The target is a muconolactone isomerase domain-containing protein from Chryseobacterium.

Target sequence: MIKMKTVIANVINDLAKIPNLDELMPKEMARATELVEQGTLKHLFIKDDHMGAVLVLANVNAEEAKKVMESFPMFPHFQEIIYTETEQSF

Starting antibody Fv, with heavy (HC) and light (LC) chains each numbered sequentially: VH: QVQLVQSGAEVKKPGSSVKVSCKASGYTFSESAIHWVRQAPGQGLEWMGIILLFLDMTYYNQRFKGRVTITADESTSTAYMELSSLRSEDTAVYYCARVDVDNPARVYWGQGTLVTVSS VL: DIVMTQTPLSLSVTPGQPASISCRSSQSLLDSAGDTILHWYLQKPGQSPQLLIYKVSDRVSGVPDRFSGSGSGTDFTLKISRVEAEDVGVYYCMQKLQIPDTFGQGTKLEIK

All structures and binding effects described here were predicted by computation, and none was measured.

Round 1 made two HC changes, L to H at position 52 and V to Y at position 101. The leucine had rested on target T33, while the valine grazed target V36 through G39. Predicted affinity fell sharply from that of the starting design. No reliable pose emerged, so contacts could not explain the loss.

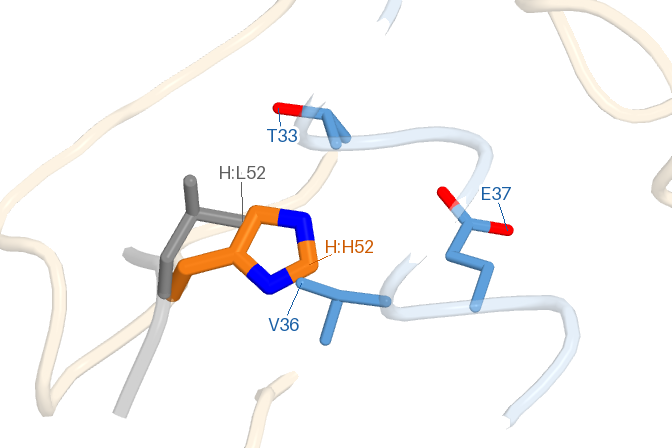
HC L to H at position 52 near target T33, V36 and E37, with the old side chain gray, the new one orange and target residues blue. The close-ups each come from a single predicted structure, whose polar contacts are dashed; the text goes by what most predictions agree on, which may be fewer bonds.

Round 2 changed HC F to Q at position 54 and L to H at position 55. The phenylalanine had lain against target K42 and H43, and the leucine against target V36, H43 and L44. The variant ranked better and became the running best. HC Q54 only brushed target K42, but HC H55 packed against target V36, K42 and H43 and hydrogen-bonded to the K42 backbone. HC L52 lost its packing on target T33. Offering a polar partner to the backbone of this target strand may have mattered more than aromatic bulk, though neither change was tested alone.

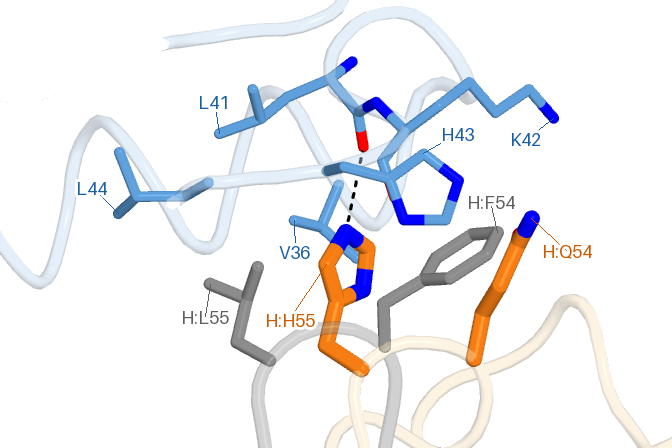
HC F to Q at position 54 and L to H at position 55, beside target V36 and L41 through L44.

Round 3 paired HC H to V at position 55 with LC K to M at position 96. The histidine had supplied that backbone hydrogen bond, and the lysine a salt bridge to target E37. Predicted binding was far weaker, and the antibody could not be placed with confidence. Neither hydrophobic replacement can make those polar bonds, which is a plausible but unconfirmed reason.

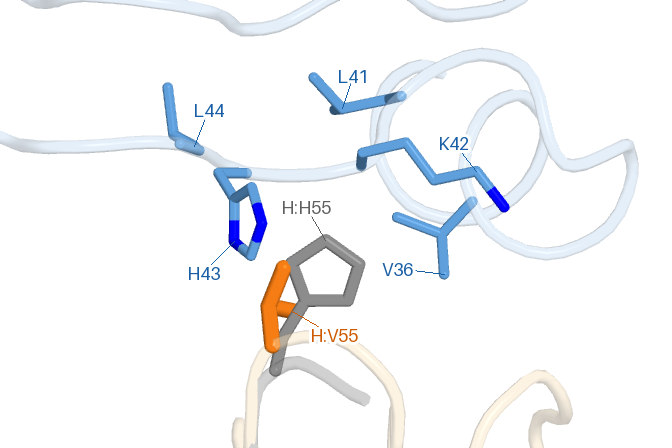
HC H to V at position 55, overlaid on the earlier pose near target V36 and L41 through L44.

In round 4, HC H to L at position 55 came with LC Q to K at position 98. The histidine had touched target V36, K42 and H43, while the glutamine lay against target P26 and K27 and hydrogen-bonded to the latter. The ranking hardly moved, and the running best was kept. The antibody sat differently, however, with HC L55 on target M25 and M29 and LC K98 skimming target A16 and K17. The tie therefore said little about either residue at the original site.

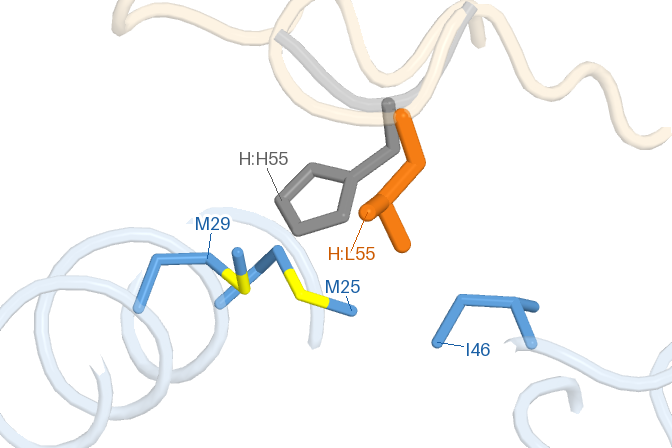
HC H to L at position 55 near target M25, M29 and I46, with the old binder overlaid on the new pose.

Round 5 tried HC H to Q at position 55 and LC I to W at position 99. The histidine had held the target strand at K42. The isoleucine had covered target M29 and A30 and shared a backbone hydrogen bond with target P26. Together the changes were predicted to destabilize the complex. HC Q55 kept its hydrogen bond but packed only on target V36, and LC W99 kept its packing but lost the backbone bond. Nearby HC contacts also rearranged. Tryptophan may have been too large to let its loop sit as before.

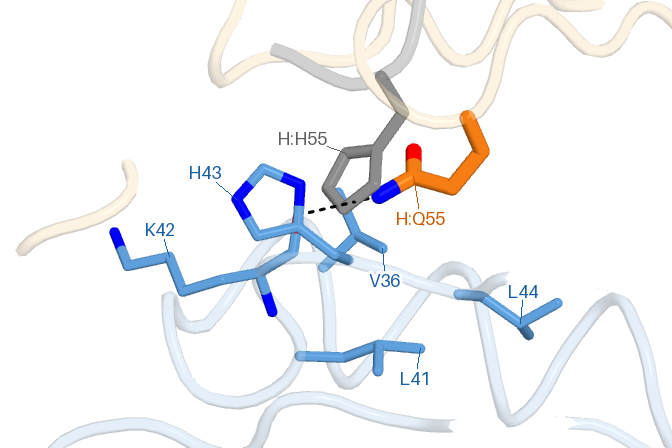
HC H to Q at position 55, with target V36 and L41 through L44.

Round 6 changed HC H to N at position 35 and I to H at position 50. The original histidine had hydrogen-bonded to target E37, and the isoleucine had lightly touched target T33 and E37. This design ranked far worse. Both new residues hydrogen-bonded to target E37, but in a different pose, suggesting that extra bonds to one glutamate could not make up for the original fit.

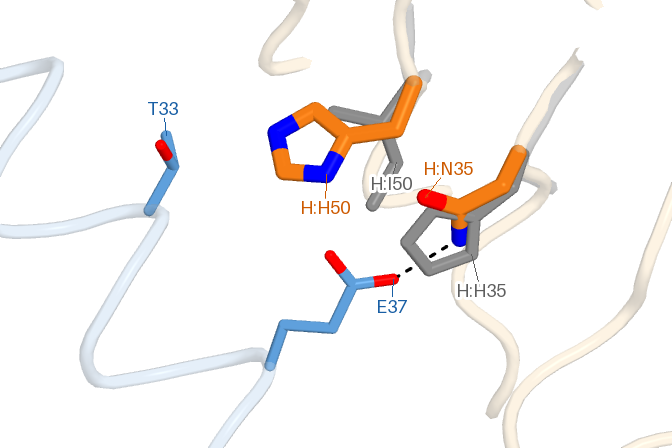
HC H to N at position 35 and I to H at position 50 near target T33 and E37, with the old binder overlaid on the new pose.

Round 7 combined HC H to K at position 35 with LC Q to E at position 27 and LC Q to K at position 98. The histidine had hydrogen-bonded to target E37, and both glutamines to target K27. Predicted affinity fell steeply. In a new pose, HC K35 scarcely reached target E37, LC E27 had no lasting contact, and LC K98 grazed target E34. Two of the changes had put opposite charges near former partners, yet neither produced a salt bridge. The neutral residues probably offered better geometry.

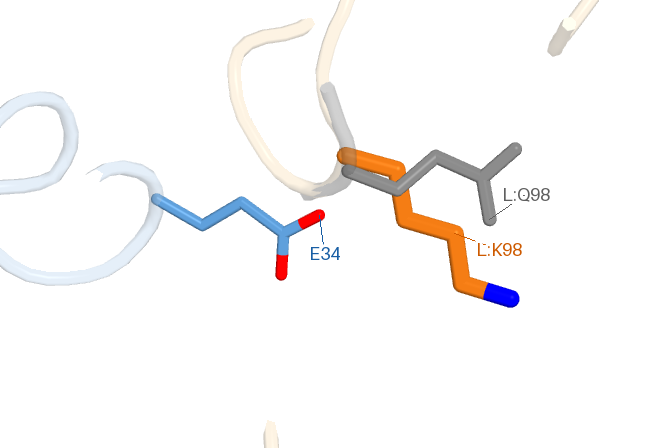
LC Q to K at position 98 near target E34, with the old binder overlaid on the new pose.

Round 8 made three HC changes: Y to I at position 59, V to R at position 99 and V to T at position 101. HC Y59 had packed against target M29 and HC V99 against target E37, while HC V101 skimmed target E37 through G39. Predicted binding was stronger, and all three were carried forward. HC I59 still met target M29, and HC T101 stayed peripheral. HC R99 formed salt bridges with target E34 and E37, while LC K96 lost its own bridge to E37. Those glutamates lie about one helical turn apart, within reach of a single arginine's broad, positive tip. That pairing is the likeliest source of the gain, although it was not isolated.

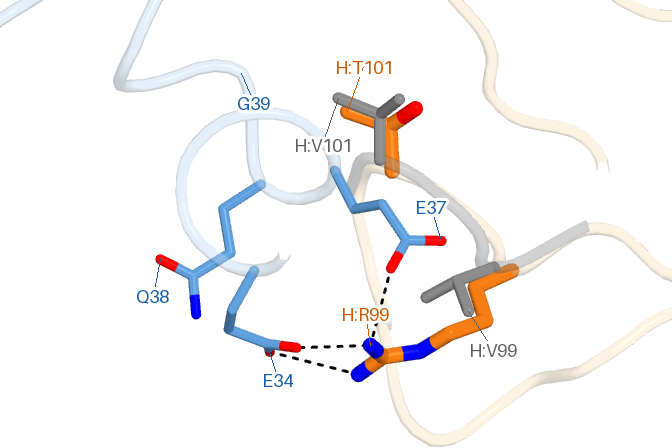
HC V to R at position 99 and V to T at position 101, with target E34, E37, Q38 and G39.

Round 9 tested HC Q to H at position 54 and LC I to F at position 99. The glutamine had brushed target K42, and the isoleucine had engaged target P26, M29 and A30. Predicted affinity was essentially unchanged, so neither change was kept. HC H54 had no stable contact, while LC F99 preserved the isoleucine's interactions and also reached target T33. HC E31 gained a salt bridge to target K42. The added contacts brought no evident benefit.

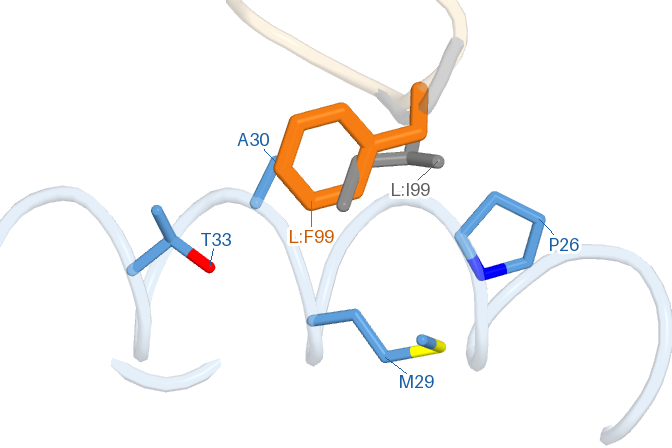
LC I to F at position 99, with target P26, M29, A30 and T33.

In round 10, the changes were HC R to E at position 99 and LC I to M at position 99. The arginine had bridged target E34 and E37, and the isoleucine had sat on target M29 and A30. The pair was expected to hurt badly. The antibody relocated, leaving HC E99 against the like charge of target D22, and LC M99 on target A16 and L21 with a backbone bond to A16. Repulsion from the target's two glutamates probably disfavored the earlier pose.

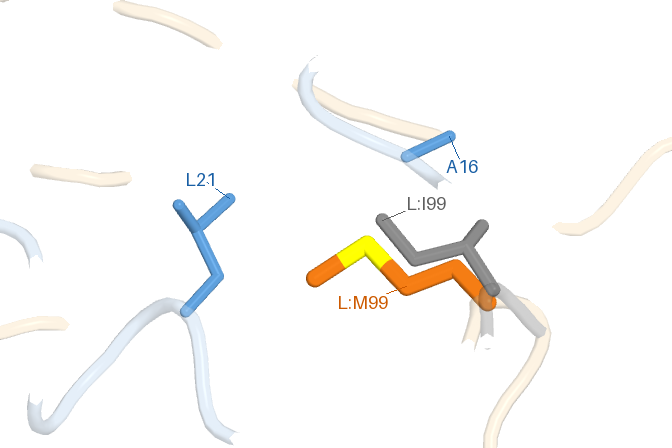
LC I to M at position 99 near target A16 and L21, with the old binder overlaid on the new pose.

Round 11 changed HC L to N at position 52 and H to M at position 55. The leucine had lightly touched target T33 and V36. The histidine had packed against target V36 and K42, bonding to the backbone of L41 and K42. The result ranked far worse. The pose slid, with HC M55 moving to target M29 and A32 and HC N52 just reaching target T33. HC R99 lost its bridge to target E34. Losing the hold on the strand may have outweighed several contacts gained elsewhere.

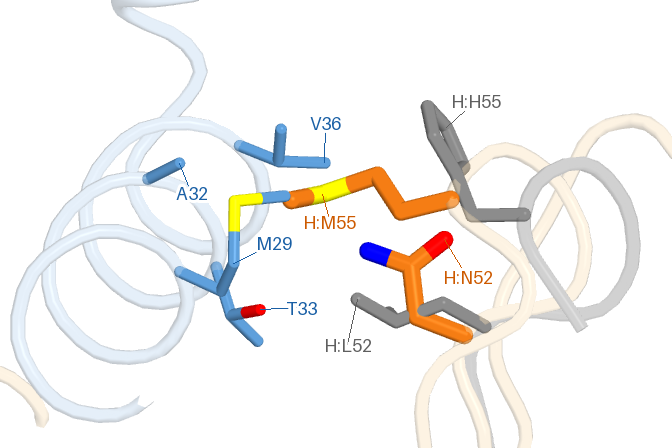
HC L to N at position 52 and H to M at position 55 near target M29, A32, T33 and V36, with the old binder overlaid on the new pose.

Round 12 altered two LC neighbors, Q to D at position 98 and I to F at position 99. The glutamine had contacted target P26 and K27, and the isoleucine target M29, A30 and the P26 backbone. Predicted binding was weaker. LC D98 made a salt bridge with target K27 and LC F99 added packing on target T33, but both let go of target P26, and LC L97 came off K27. Since the same phenylalanine had been tolerated in round 9, suspicion falls on the shorter aspartate or on the combination.

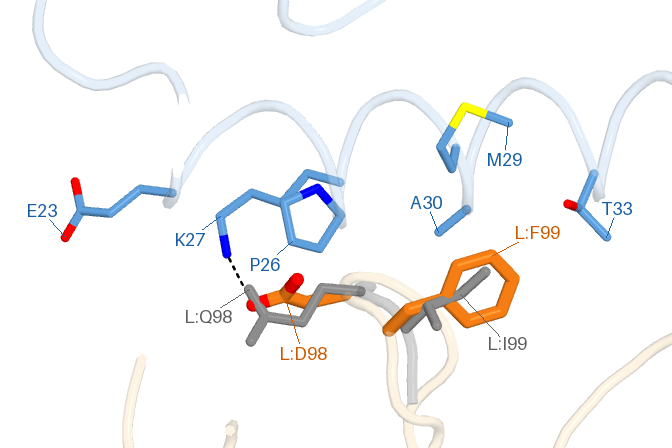
LC Q to D at position 98 and I to F at position 99, with target P26, K27, M29, A30 and T33.

Round 13 joined HC H to L at position 55 with LC I to Q at position 37. The histidine had engaged target V36, L41 and K42, whereas the isoleucine had no persistent target contact. Predicted affinity rose, giving a new running best. HC L55 nestled against target V36, L41, H43 and L44, and HC Q54 now packed on target K42 and took over the hydrogen bond to its backbone. The loop thus seemed to satisfy both the largely hydrophobic patch and the polar backbone beside it. LC Q37 made no steady contact either, but an indirect contribution could not be excluded.

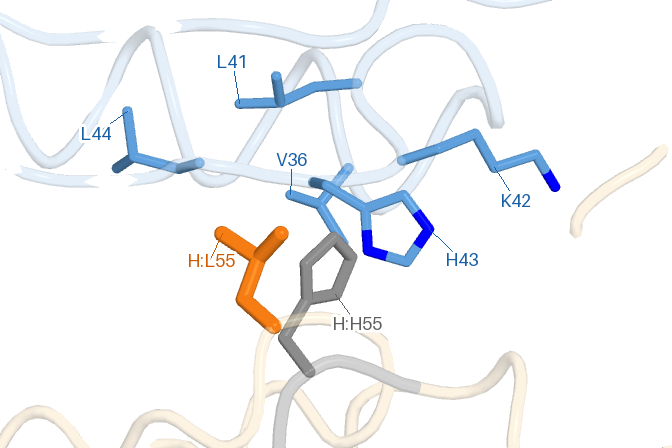
HC H to L at position 55, with target V36 and L41 through L44.

Round 14 brought HC L to D at position 55 and LC S to K at position 32. The leucine had filled the patch around target V36 and L44, and the serine had hydrogen-bonded to the backbone of target S71. These changes were predicted to destabilize the complex severely. In a different pose, HC D55 skimmed target M25 and M29, and LC K32 lay on target P76. Burying a charge in the hydrophobic patch would likely have been costly, and lysine is a poor mimic of a short serine.

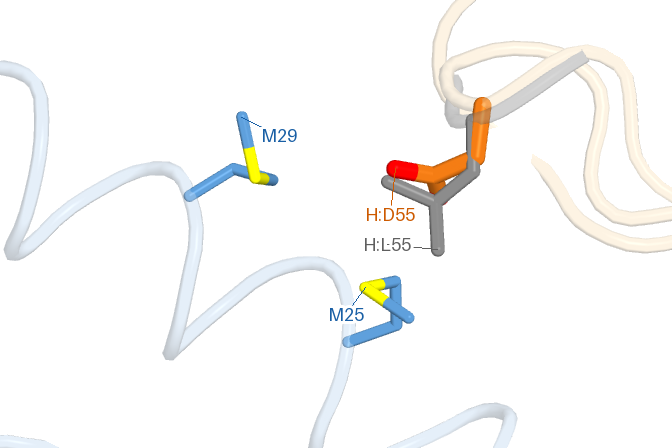
HC L to D at position 55 near target M25 and M29, with the old binder overlaid on the new pose.

Round 15 tried HC R to K at position 99 with LC S to H at position 32. The arginine had paired with target E34 and E37, and the serine with the target S71 backbone. The variant ranked worse. HC K99 touched target E37 without forming either salt bridge, and LC H32 settled on target K67 and V68. The pose shifted, and HC Q54 lost target K42. Positive charge alone may not replace arginine's reach and shape, though the histidine could also have caused the shift.

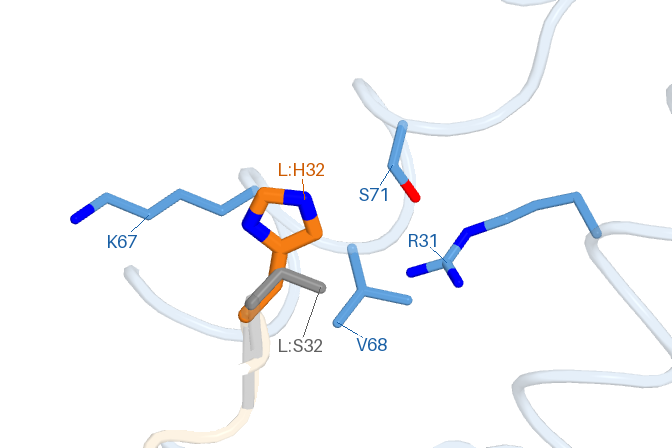
LC S to H at position 32 near target R31, K67, V68 and S71, with the old binder overlaid on the new pose.

In round 16, HC L to P at position 55 accompanied LC A to L at position 33. The leucine had covered target V36, L41, H43 and L44, while the alanine grazed target R31 and S71. Predicted binding was much weaker. LC L33 packed against target S71, but HC P55 made only glancing contacts. HC Q54 lost target K42, and HC P104 lost target Q38. Proline's short, rigid ring probably underfilled the patch and reshaped the loop.

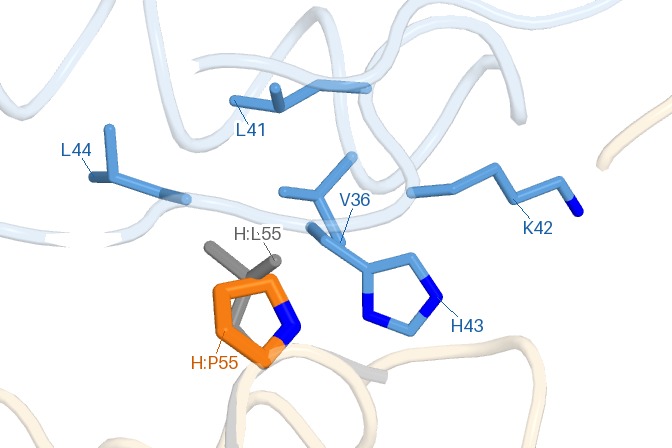
HC L to P at position 55, with target V36 and L41 through L44.

Round 17 changed HC Q to L at position 54 and LC K to I at position 96. The glutamine had packed on target K42 and bonded to its backbone, while the lysine by now only brushed target A30, E34 and E37. Predicted affinity fell a long way. The antibody docked differently, with HC L54 on target P26 and LC I96 against target N20, sharing a backbone bond with it. Leucine's side chain cannot make the glutamine's hydrogen bond, which may be part of the reason. The lysine may also have mattered more than its light contacts implied, since both variants that removed it fared poorly.

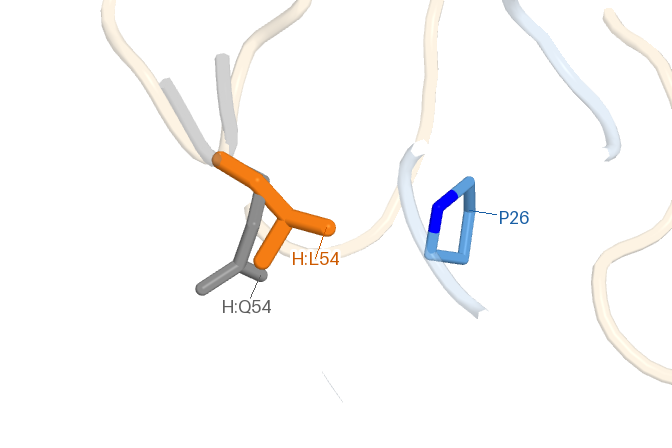
HC Q to L at position 54 near target P26, with the old binder overlaid on the new pose.

The best design overall came from round 13. It ranked far better than the start and had a confidently predicted interface. Its HC carried F to Q at position 54, Y to I at position 59, V to R at position 99 and V to T at position 101, and its LC carried I to Q at position 37. HC position 55 had returned to leucine.

Final sequence: VH: QVQLVQSGAEVKKPGSSVKVSCKASGYTFSESAIHWVRQAPGQGLEWMGIILLQLDMTIYNQRFKGRVTITADESTSTAYMELSSLRSEDTAVYYCARRDTDNPARVYWGQGTLVTVSS VL: DIVMTQTPLSLSVTPGQPASISCRSSQSLLDSAGDTQLHWYLQKPGQSPQLLIYKVSDRVSGVPDRFSGSGSGTDFTLKISRVEAEDVGVYYCMQKLQIPDTFGQGTKLEIK

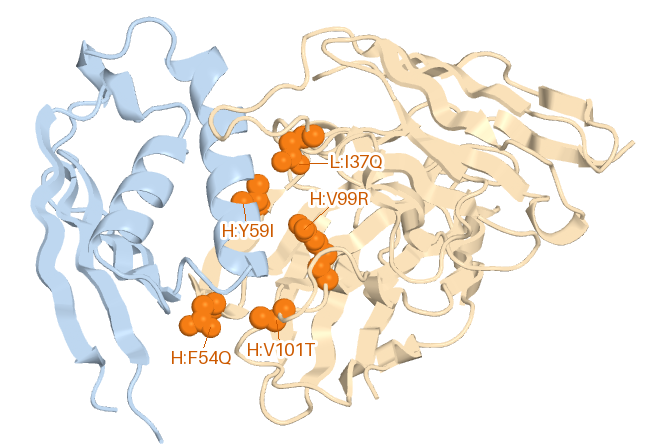
The whole final complex, with the target pale blue, the binder pale orange and side chains that differ from the start as orange spheres.

Against this target, the predictions favor a binder that meets the acidic helix face with arginine at HC 99, spanning target E34 and E37, supported by a hydrogen-bonding histidine at HC 35. At the neighboring strand, they favor leucine at HC 55 against target V36, L41, H43 and L44, with a polar glutamine at HC 54 for the target K42 backbone. HC L52, I59 and P104 add packing on target V36, M29 and Q38, respectively.

On the LC, the predictions favor neutral glutamines at 27 and 98 for target K27, and a small serine at 32 for the target S71 backbone. LC 99 suits a hydrophobic residue that covers target M29 and A30 while preserving the backbone bond to P26.

Because the changes came in groups, the cautions are inferences. The predictions argue against acid at HC 99, aspartate or proline at HC 55, hydrophobic replacements for LC K96, long or bulky residues at LC 32 and tryptophan at LC 99. They also argue against gaining a new contact at the cost of the backbone hydrogen bonds to target P26, K42 and S71.